Biochemist: The target is an HPt domain-containing protein from Bradymonadaceae, possibly just one domain of it: MRPTMNPNTQPPAPKPALDWDEALKRVAGSQDTLVELVEIFIQQWPQIMDEIEQGVARQDYVTLHRAAHTLKGSASIFGAKPVVEASDRLAEMGKNETTAGAEDALRYLQDELDRLLPELQTRLQ

The starting design is a 66-residue minibinder: RRRRRRRAAERAGDYSLRELRAVYSELRRELQYLMTNMGDGDYEKFPRLVRAHVEVKRELERAARA

Folding the sequences together gives this model.
Amino acid sequence: MRPTMNPNTQPPAPKPALDWDEALKRVAGSQDTLVELVEIFIQQWPQIMDEIEQGVARQDYVTLHRAAHTLKGSASIFGAKPVVEASDRLAEMGKNETTAGAEDALRYLQDELDRLLPELQTRLQ
Amino acid sequence: RRRRRRRAAERAGDYSLRELRAVYSELRRELQYLMTNMGDGDYEKFPRLVRAHVEVKRELERAARA
Repeated sequence: MRPTMNPNTQPPAPKPALDWDEALKRVAGSQDTLVELVEIFIQQWPQIMDEIEQGVARQDYVTLHRAAHTLKGSASIFGAKPVVEASDRLAEMGKNETTAGAEDALRYLQDELDRLLPELQTRLQ
Repeated sequence: RRRRRRRAAERAGDYSLRELRAVYSELRRELQYLMTNMGDGDYEKFPRLVRAHVEVKRELERAARA
């Protein structure tokens, strides 16, 4: 219940949207390579997300699993744990052949992608 | 059809640079494919492909600077 999630407490501390130091380790310290991977991800993620949404809408569990698994793998490059976890949940739904809870899982995934994208775009500078 | 420029690219140094560019383009294409179609086994393959991409890029930068 978002409207009343904070009666008089500070907002929860979100996990970081990415872990750039970990991402640099995966590319052996090559900033230029990591920037290229960011560019590829930014170009590709809308199509992957569309496939996930179509997989849920059509109960196409093979497409759902493959697309969610792909987003999980590519987002892991950047240490983007919230997106990885959200993608993993959707991949499990495809594997288990169910869309129960998929609407909430999709909403959460989109929210975390919306947090991730500006952080990645800042790094293109 | 347009001819591509290949003027002085045939010297030994340019030859190596041309080969490195071709390998780089192929590695980039494969990275893009895997980032949109990653199966279970590709988790192990992907880090190796990234490392190869880094190494070839560094060789290109060395060759362009020399």

How does it sit?

Structural biologist: Every structure and outcome here is a computed prediction, untested by experiment. The binder uses its second and third helices and the loop between them. Its Met35 rests against target Ile40, Phe41, Ser74 and Ile77, while its Val50 and Val54 meet target Val27. Binder Met38 and Tyr43 hydrogen-bond to target Thr70 and His69 respectively, and binder Tyr24, His53 and Lys57 gather around target Glu36.

Biochemist: Is binding up, down or flat with histidine in place of Asn37 and glutamate in place of Asp40?

Structural biologist: Flat, by prediction. In the loop, the longer Glu40 reaches target His69, which aspartate only grazed, while His37 stays peripheral. Binder Met35, Met38 and Val50 each lose some packing, perhaps offsetting that gain. The starting design remains the reference, the best so far, on which each variant is built.

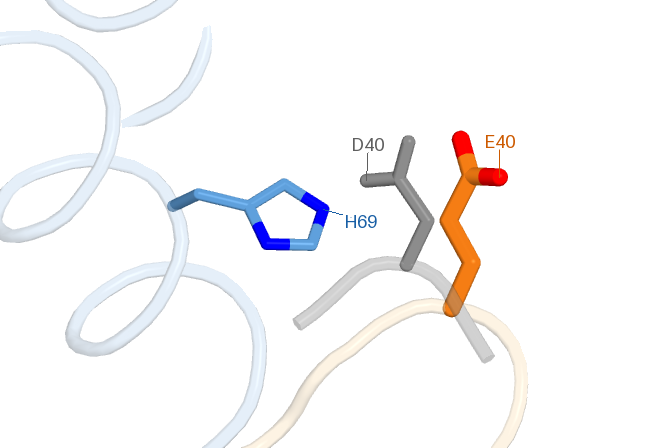
Glutamate (orange) in place of Asp40 (gray), with target His69 (blue). Each close-up shows one of several predicted models, with close polar atoms joined by dashes; the description keeps to bonds found in a majority of the models.

Biochemist: What do aspartate in place of Met38 and glutamate in place of Phe46 do to affinity?

Structural biologist: They reduce predicted affinity, and the variant cannot be placed reliably. Met38 lay against target Thr70 and Gly73, and Phe46, on the third helix, against target Ile77. Burying charges there is probably costly, though either change could be responsible.

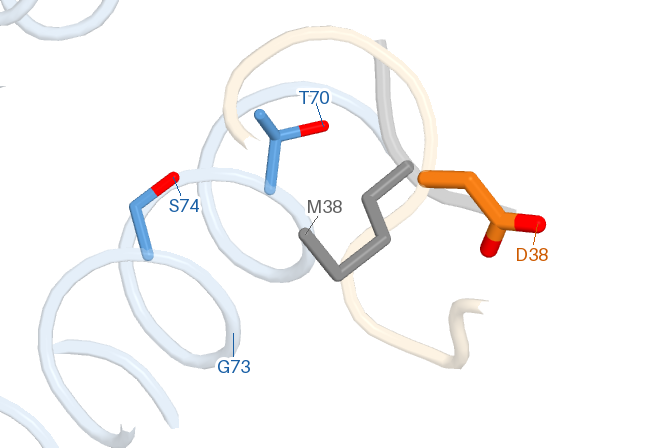
Aspartate in place of Met38, with target Thr70, Gly73 and Ser74.

Biochemist: Suppose the loop has methionine in place of Asn37 and leucine in place of Asp40. What happens to binding?

Structural biologist: It is expected to weaken. The original polar residues only skimmed target Arg66, His69 and Thr70, and no dependable arrangement emerges for their replacements. Greasy side chains may suit this edge of the interface poorly.

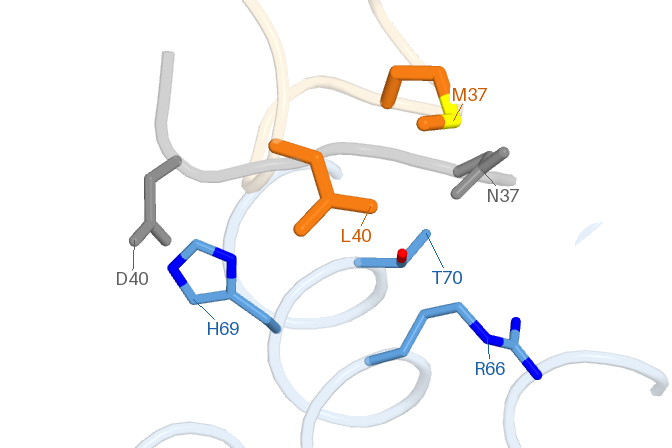
Leucine in place of Asp40 and methionine in place of Asn37, with target Arg66, His69 and Thr70.

Biochemist: Any binding benefit from serine in place of Arg28, with methionine in place of Asn37?

Structural biologist: None, the pair is a predicted liability. Arg28, on the second helix, brushed target Glu36 and Ile40, and the new contacts are uncertain. Met37 recurs from the previous variant, which makes it a suspect without isolating it.

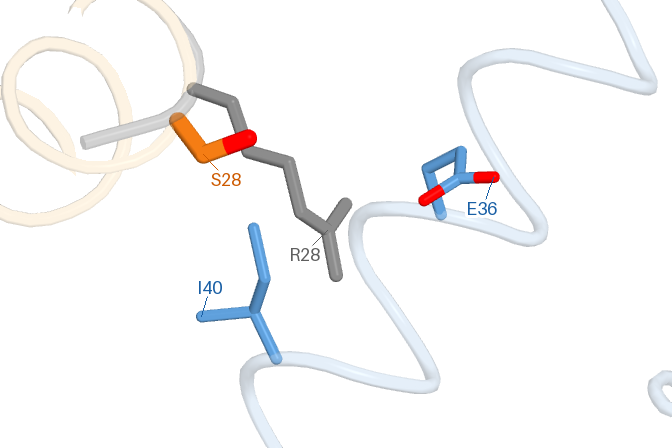
Serine in place of Arg28, with target Glu36 and Ile40.

Biochemist: For tighter binding, is a variant with arginine in place of Gln32 and leucine in place of Arg51 worth synthesizing?

Structural biologist: Likely so: the predicted gain is large. On the second helix, Arg32 keeps glutamine's contact with target Ile40 and adds a hydrogen bond to target Gln43. On the third, Leu51 settles against target Val27, whereas arginine hardly reached target Ala28. Longer polar reach and a better hydrophobic match may both help. This becomes the reference.

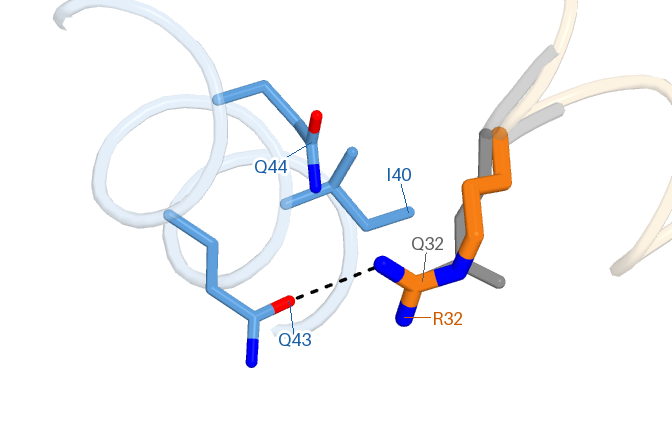
Arginine in place of Gln32, with target Ile40, Gln43 and Gln44.

Biochemist: Does arginine in place of Met38 sacrifice binding strength?

Structural biologist: Yes, a great deal in the prediction. Arginine still meets target Gly73 but loses the packing and backbone hydrogen bond with target Thr70. Binder Gly39 loses its bond to target His69, and binder Tyr43 its packing against target Lys72 and Gly73. Although binder Met35 gains a backbone bond to target Ser74, the loop seems less well seated.

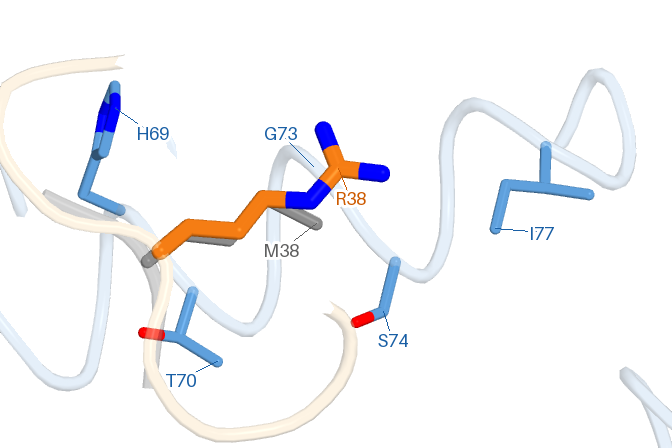
Arginine in place of Met38, with target His69, Thr70, Gly73 and Ser74.

Biochemist: Up, down or flat with leucine in place of Gly39 and tyrosine in place of Val50?

Structural biologist: Far down, as modelled. Leu39 trades glycine's backbone bond to target His69 for contact with target Arg66. Tyr50 keeps target Val27 and Leu37 and adds Arg26 and Ile77. The loop may need glycine's flexibility, or the ring may be too bulky despite its extra contacts.

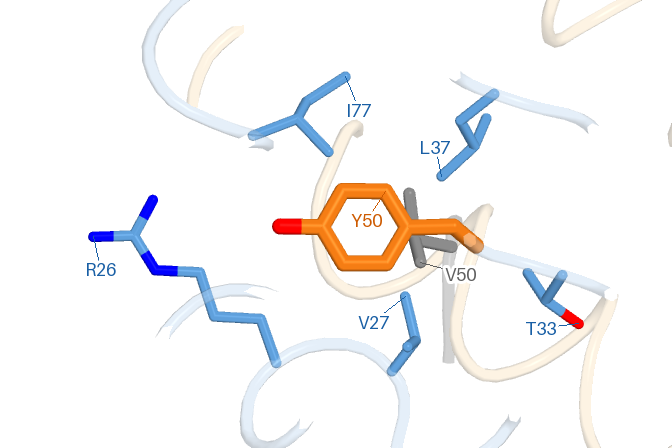
Tyrosine in place of Val50, with target Arg26, Val27, Leu37 and Ile77.

Biochemist: How does affinity respond to serine in place of Asn37 and tyrosine in place of Phe46?

Structural biologist: Predicted affinity drops sharply, leaving no trustworthy placement. In the reference, Asn37 lightly touches target Arg66 and Thr70, and Phe46 grazes target Gly73 and Ile77. An added hydroxyl might lack a partner there, but such faint contacts don't explain so large a loss.

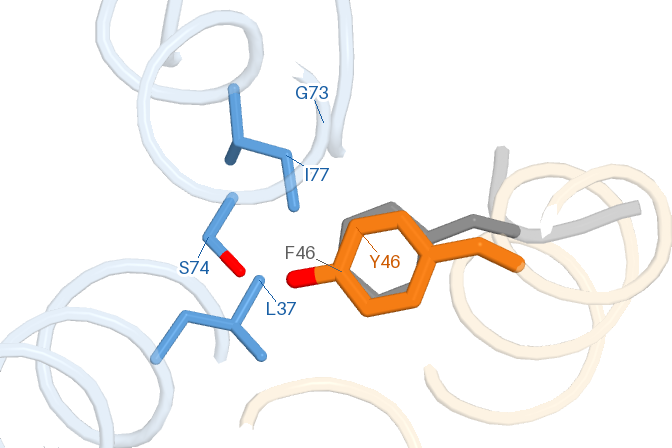
Tyrosine in place of Phe46, with target Leu37, Gly73, Ser74 and Ile77.

Biochemist: Suppose we put proline in place of Tyr24 and arginine in place of Met35. What follows?

Structural biologist: Binding is expected to weaken greatly, and the binder's position becomes uncertain. Tyr24 hydrogen-bonded to target Glu36, and Met35 nestled among target Leu37, Ile40, Phe41 and Ser74. Proline could distort the second helix, while arginine brings charge to a largely hydrophobic patch. Either might suffice.

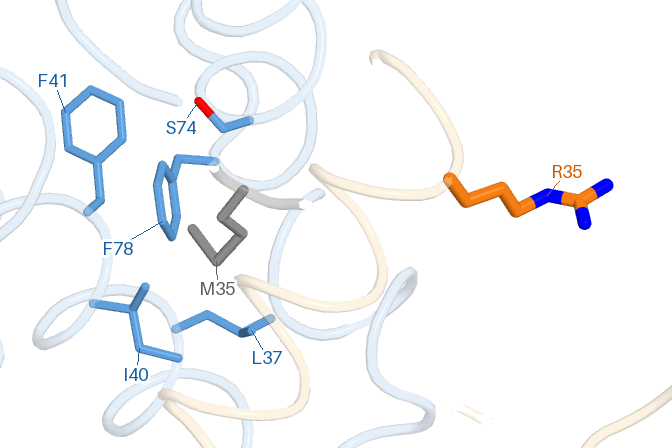
Arginine in place of Met35, overlaid on the reference's pose, with target Leu37, Ile40, Phe41 and Ser74.

Biochemist: Any benefit from glycine in place of Thr36?

Structural biologist: Yes, a predicted benefit. Threonine, at the end of the second helix, leaned on target Gln44. Glycine makes a backbone hydrogen bond to that residue instead, and binder Arg32 gains one too. Removing the side chain plausibly lets the glutamine approach the helix backbone. This variant is the new reference.

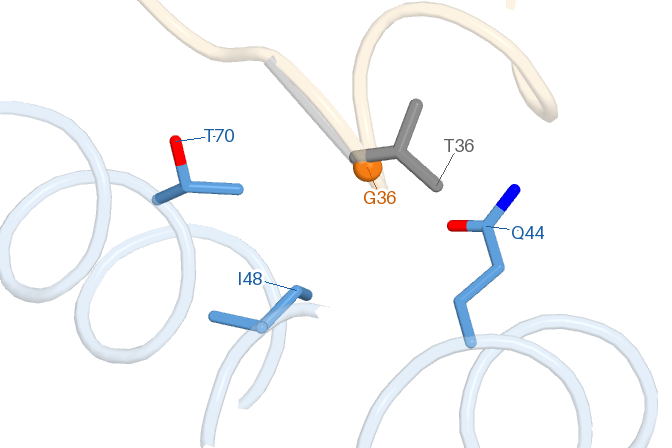
Glycine in place of Thr36, with target Gln44, Ile48 and Thr70.

Biochemist: Is phenylalanine in place of Met35 worth making for tighter binding?

Structural biologist: No, it is predicted to bind far worse. The ring keeps methionine's partners and adds target Phe78, but binder Tyr24 loses its hydrogen bond to target Glu36. A rigid, larger group may shift the helix.

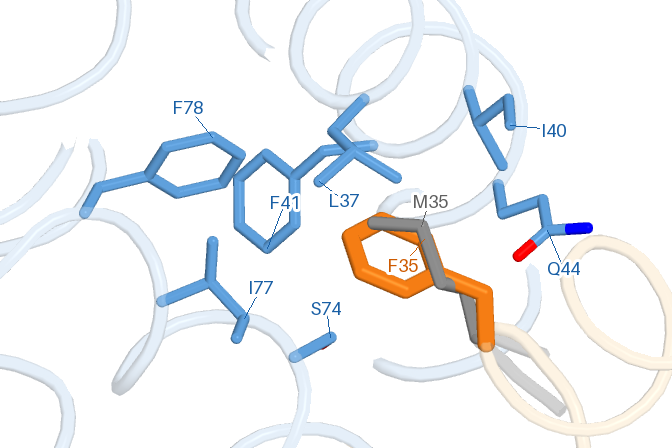
Phenylalanine in place of Met35, with target Leu37, Ile40, Phe41, Ser74 and Phe78.

Biochemist: Do leucine in place of Met35 and leucine in place of Glu61 cost binding strength?

Structural biologist: Yes, computed strength falls steeply. Leu35 keeps target Ile40 and Ser74, adding a backbone bond to the latter, but loses target Leu37 and Phe41. On the third helix, Leu61 removes a negative charge near target Asp32. Lost packing may outweigh any relief of repulsion, though the changes aren't separated.

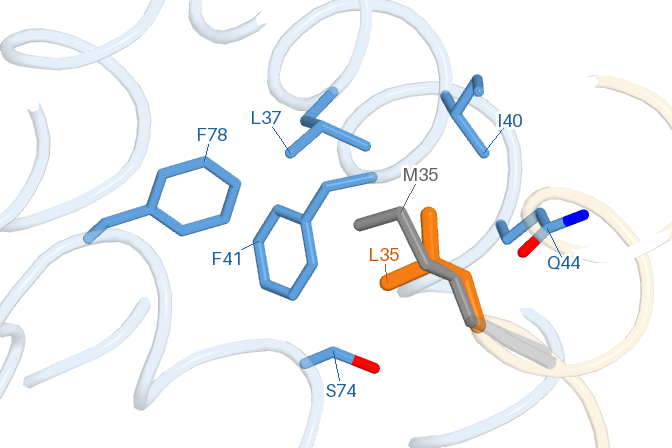
Leucine in place of Met35, with target Leu37, Ile40, Phe41 and Ser74.

Biochemist: With histidine in place of Leu34 and asparagine in place of Val54, is binding up, down or flat?

Structural biologist: Predicted to be far down, with no reliable docking. Leu34, on the second helix, scarcely met target Thr70, whereas Val54 fitted against target Val27, Ser30 and Thr33. Asparagine is more polar than valine and may fit poorly there, but histidine could also contribute.

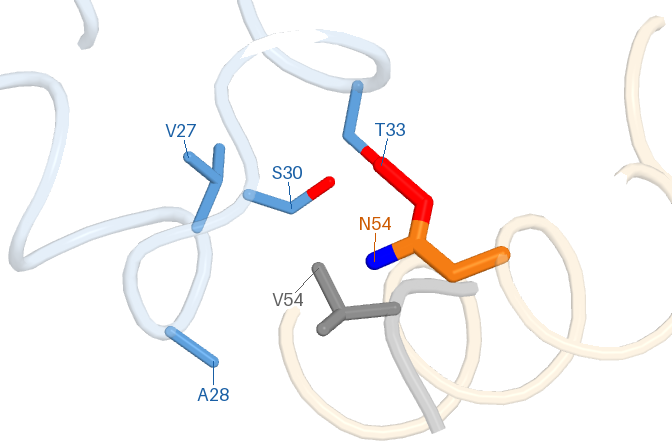
Asparagine in place of Val54, with target Val27, Ala28, Ser30 and Thr33.

Biochemist: What does glutamine in place of Phe46 do to affinity?

Structural biologist: It greatly reduces modelled affinity. Yet glutamine rests against target Ile77, which the ring only brushed, and binder Met35 and Met38 gain contacts. The contacts therefore don't explain it. Every replacement seen here is more polar, so phenylalanine may supply hydrophobic cover or support the binder's fold.

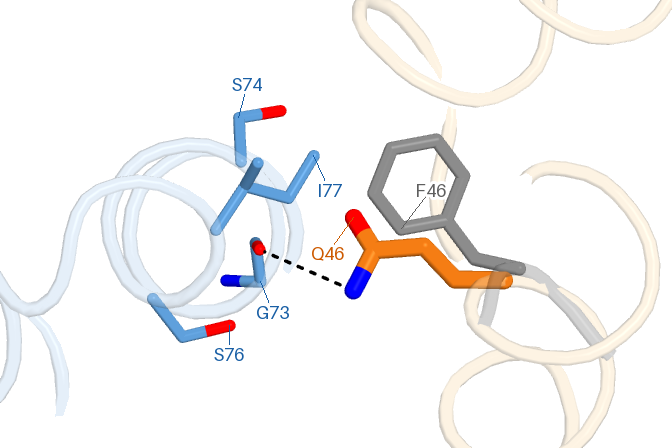
Glutamine in place of Phe46, with target Gly73, Ser74, Ser76 and Ile77.

Biochemist: Suppose there is asparagine in place of Arg28 and isoleucine in place of Met35. What happens?

Structural biologist: Much weaker binding is predicted. Position 28 still only skims target Glu36. Ile35 keeps target Leu37, Ile40 and Phe41, adds Gln44, and swaps packing for a backbone bond at Ser74, while binder Tyr43 loses target Lys72. Taken with the other replacements, this suggests that methionine's flexible, unbranched, nonpolar chain fits particularly well.

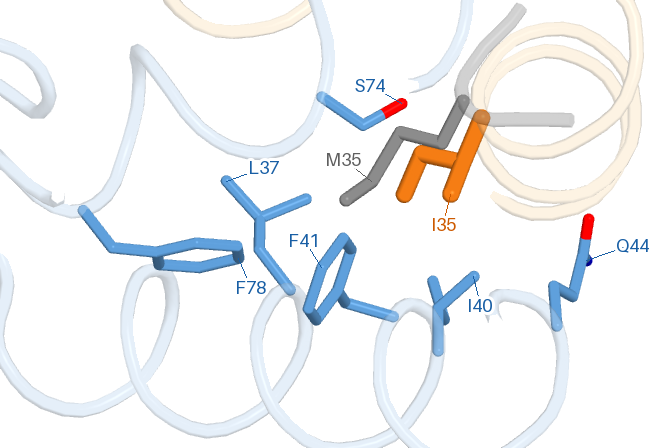
Isoleucine in place of Met35, with target Leu37, Ile40, Phe41, Gln44 and Ser74.

Biochemist: Any binding benefit from histidine in place of Leu31?

Structural biologist: None, it is a severe predicted liability. Leu31, on the second helix, only grazes target Leu37, and the variant has no clear placement. A polar ring may be unwelcome beside that hydrophobic surface, although the contact alone explains little.

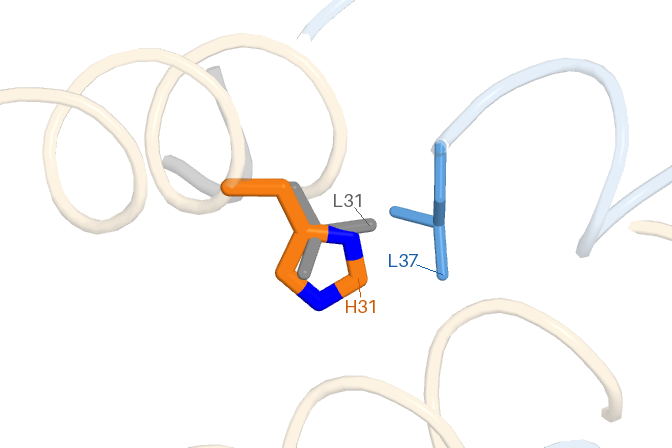
Histidine in place of Leu31, with target Leu37.

Biochemist: Is a variant with tyrosine in place of Arg28 and isoleucine in place of Leu31 worth synthesizing?

Structural biologist: Likely yes, as predicted binding improves. Tyr28 lies against target Glu36 and Ile40, where arginine made little contact. Ile31 stays hydrophobic, lightly touching target Leu37 and Ile40. Binder Tyr43 gains hydrogen bonds to the backbone of target His69 and Gly73, and binder Phe46 meets target Ile77. The broad ring plausibly helps, but neither change is isolated. Both are kept.

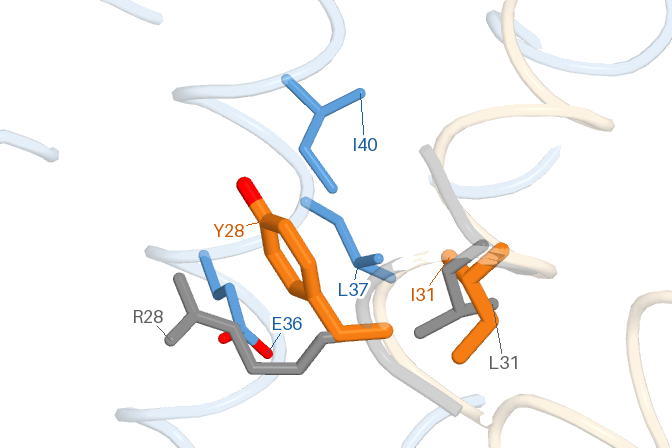
Tyrosine in place of Arg28 and isoleucine in place of Leu31, with target Glu36, Leu37 and Ile40.

Biochemist: Which design is best overall?

Structural biologist: That last variant, carrying Tyr28, Ile31, Arg32, Gly36 and Leu51. It is predicted to bind far better than the start, with a confidently modelled interface: RRRRRRRAAERAGDYSLRELRAVYSELYREIRYLMGNMGDGDYEKFPRLVLAHVEVKRELERAARA

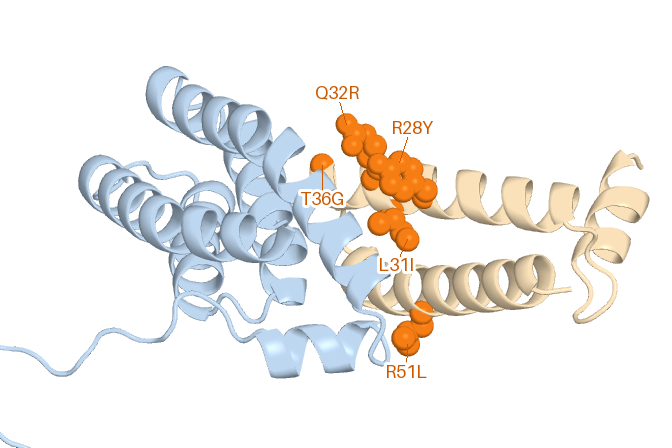
The final complex, with the target pale blue, the binder pale orange and side chains that differ from the start as orange spheres.

Biochemist: So what does this target want from a binder?

Structural biologist: The predictions favor a closely fitted hydrophobic center: binder Met35 against target Leu37, Ile40 and Phe41, binder Phe46 beside target Ile77, and binder Val50, Leu51 and Val54 around target Val27. On the second helix they favor glycine at 36, whose backbone can bond to target Gln44. Tyrosine at 28 and arginine at 32 over target Ile40, with an aliphatic residue at 31, also appear suitable, though their gains, like that of Leu51, come from paired changes.

Around that center, they favor keeping binder Met38, Gly39 and Tyr43 bonded to target His69, Thr70 and Gly73, binder Tyr24 and His53 bonded to target Glu36, and binder Lys57 paired with target Asp32. They disfavor charge at binder position 38, more polar residues at 31 or 46, and rings, branching or charge at 35. Extra contacts alone are a poor guide, since several variants gain them while predicted binding falls.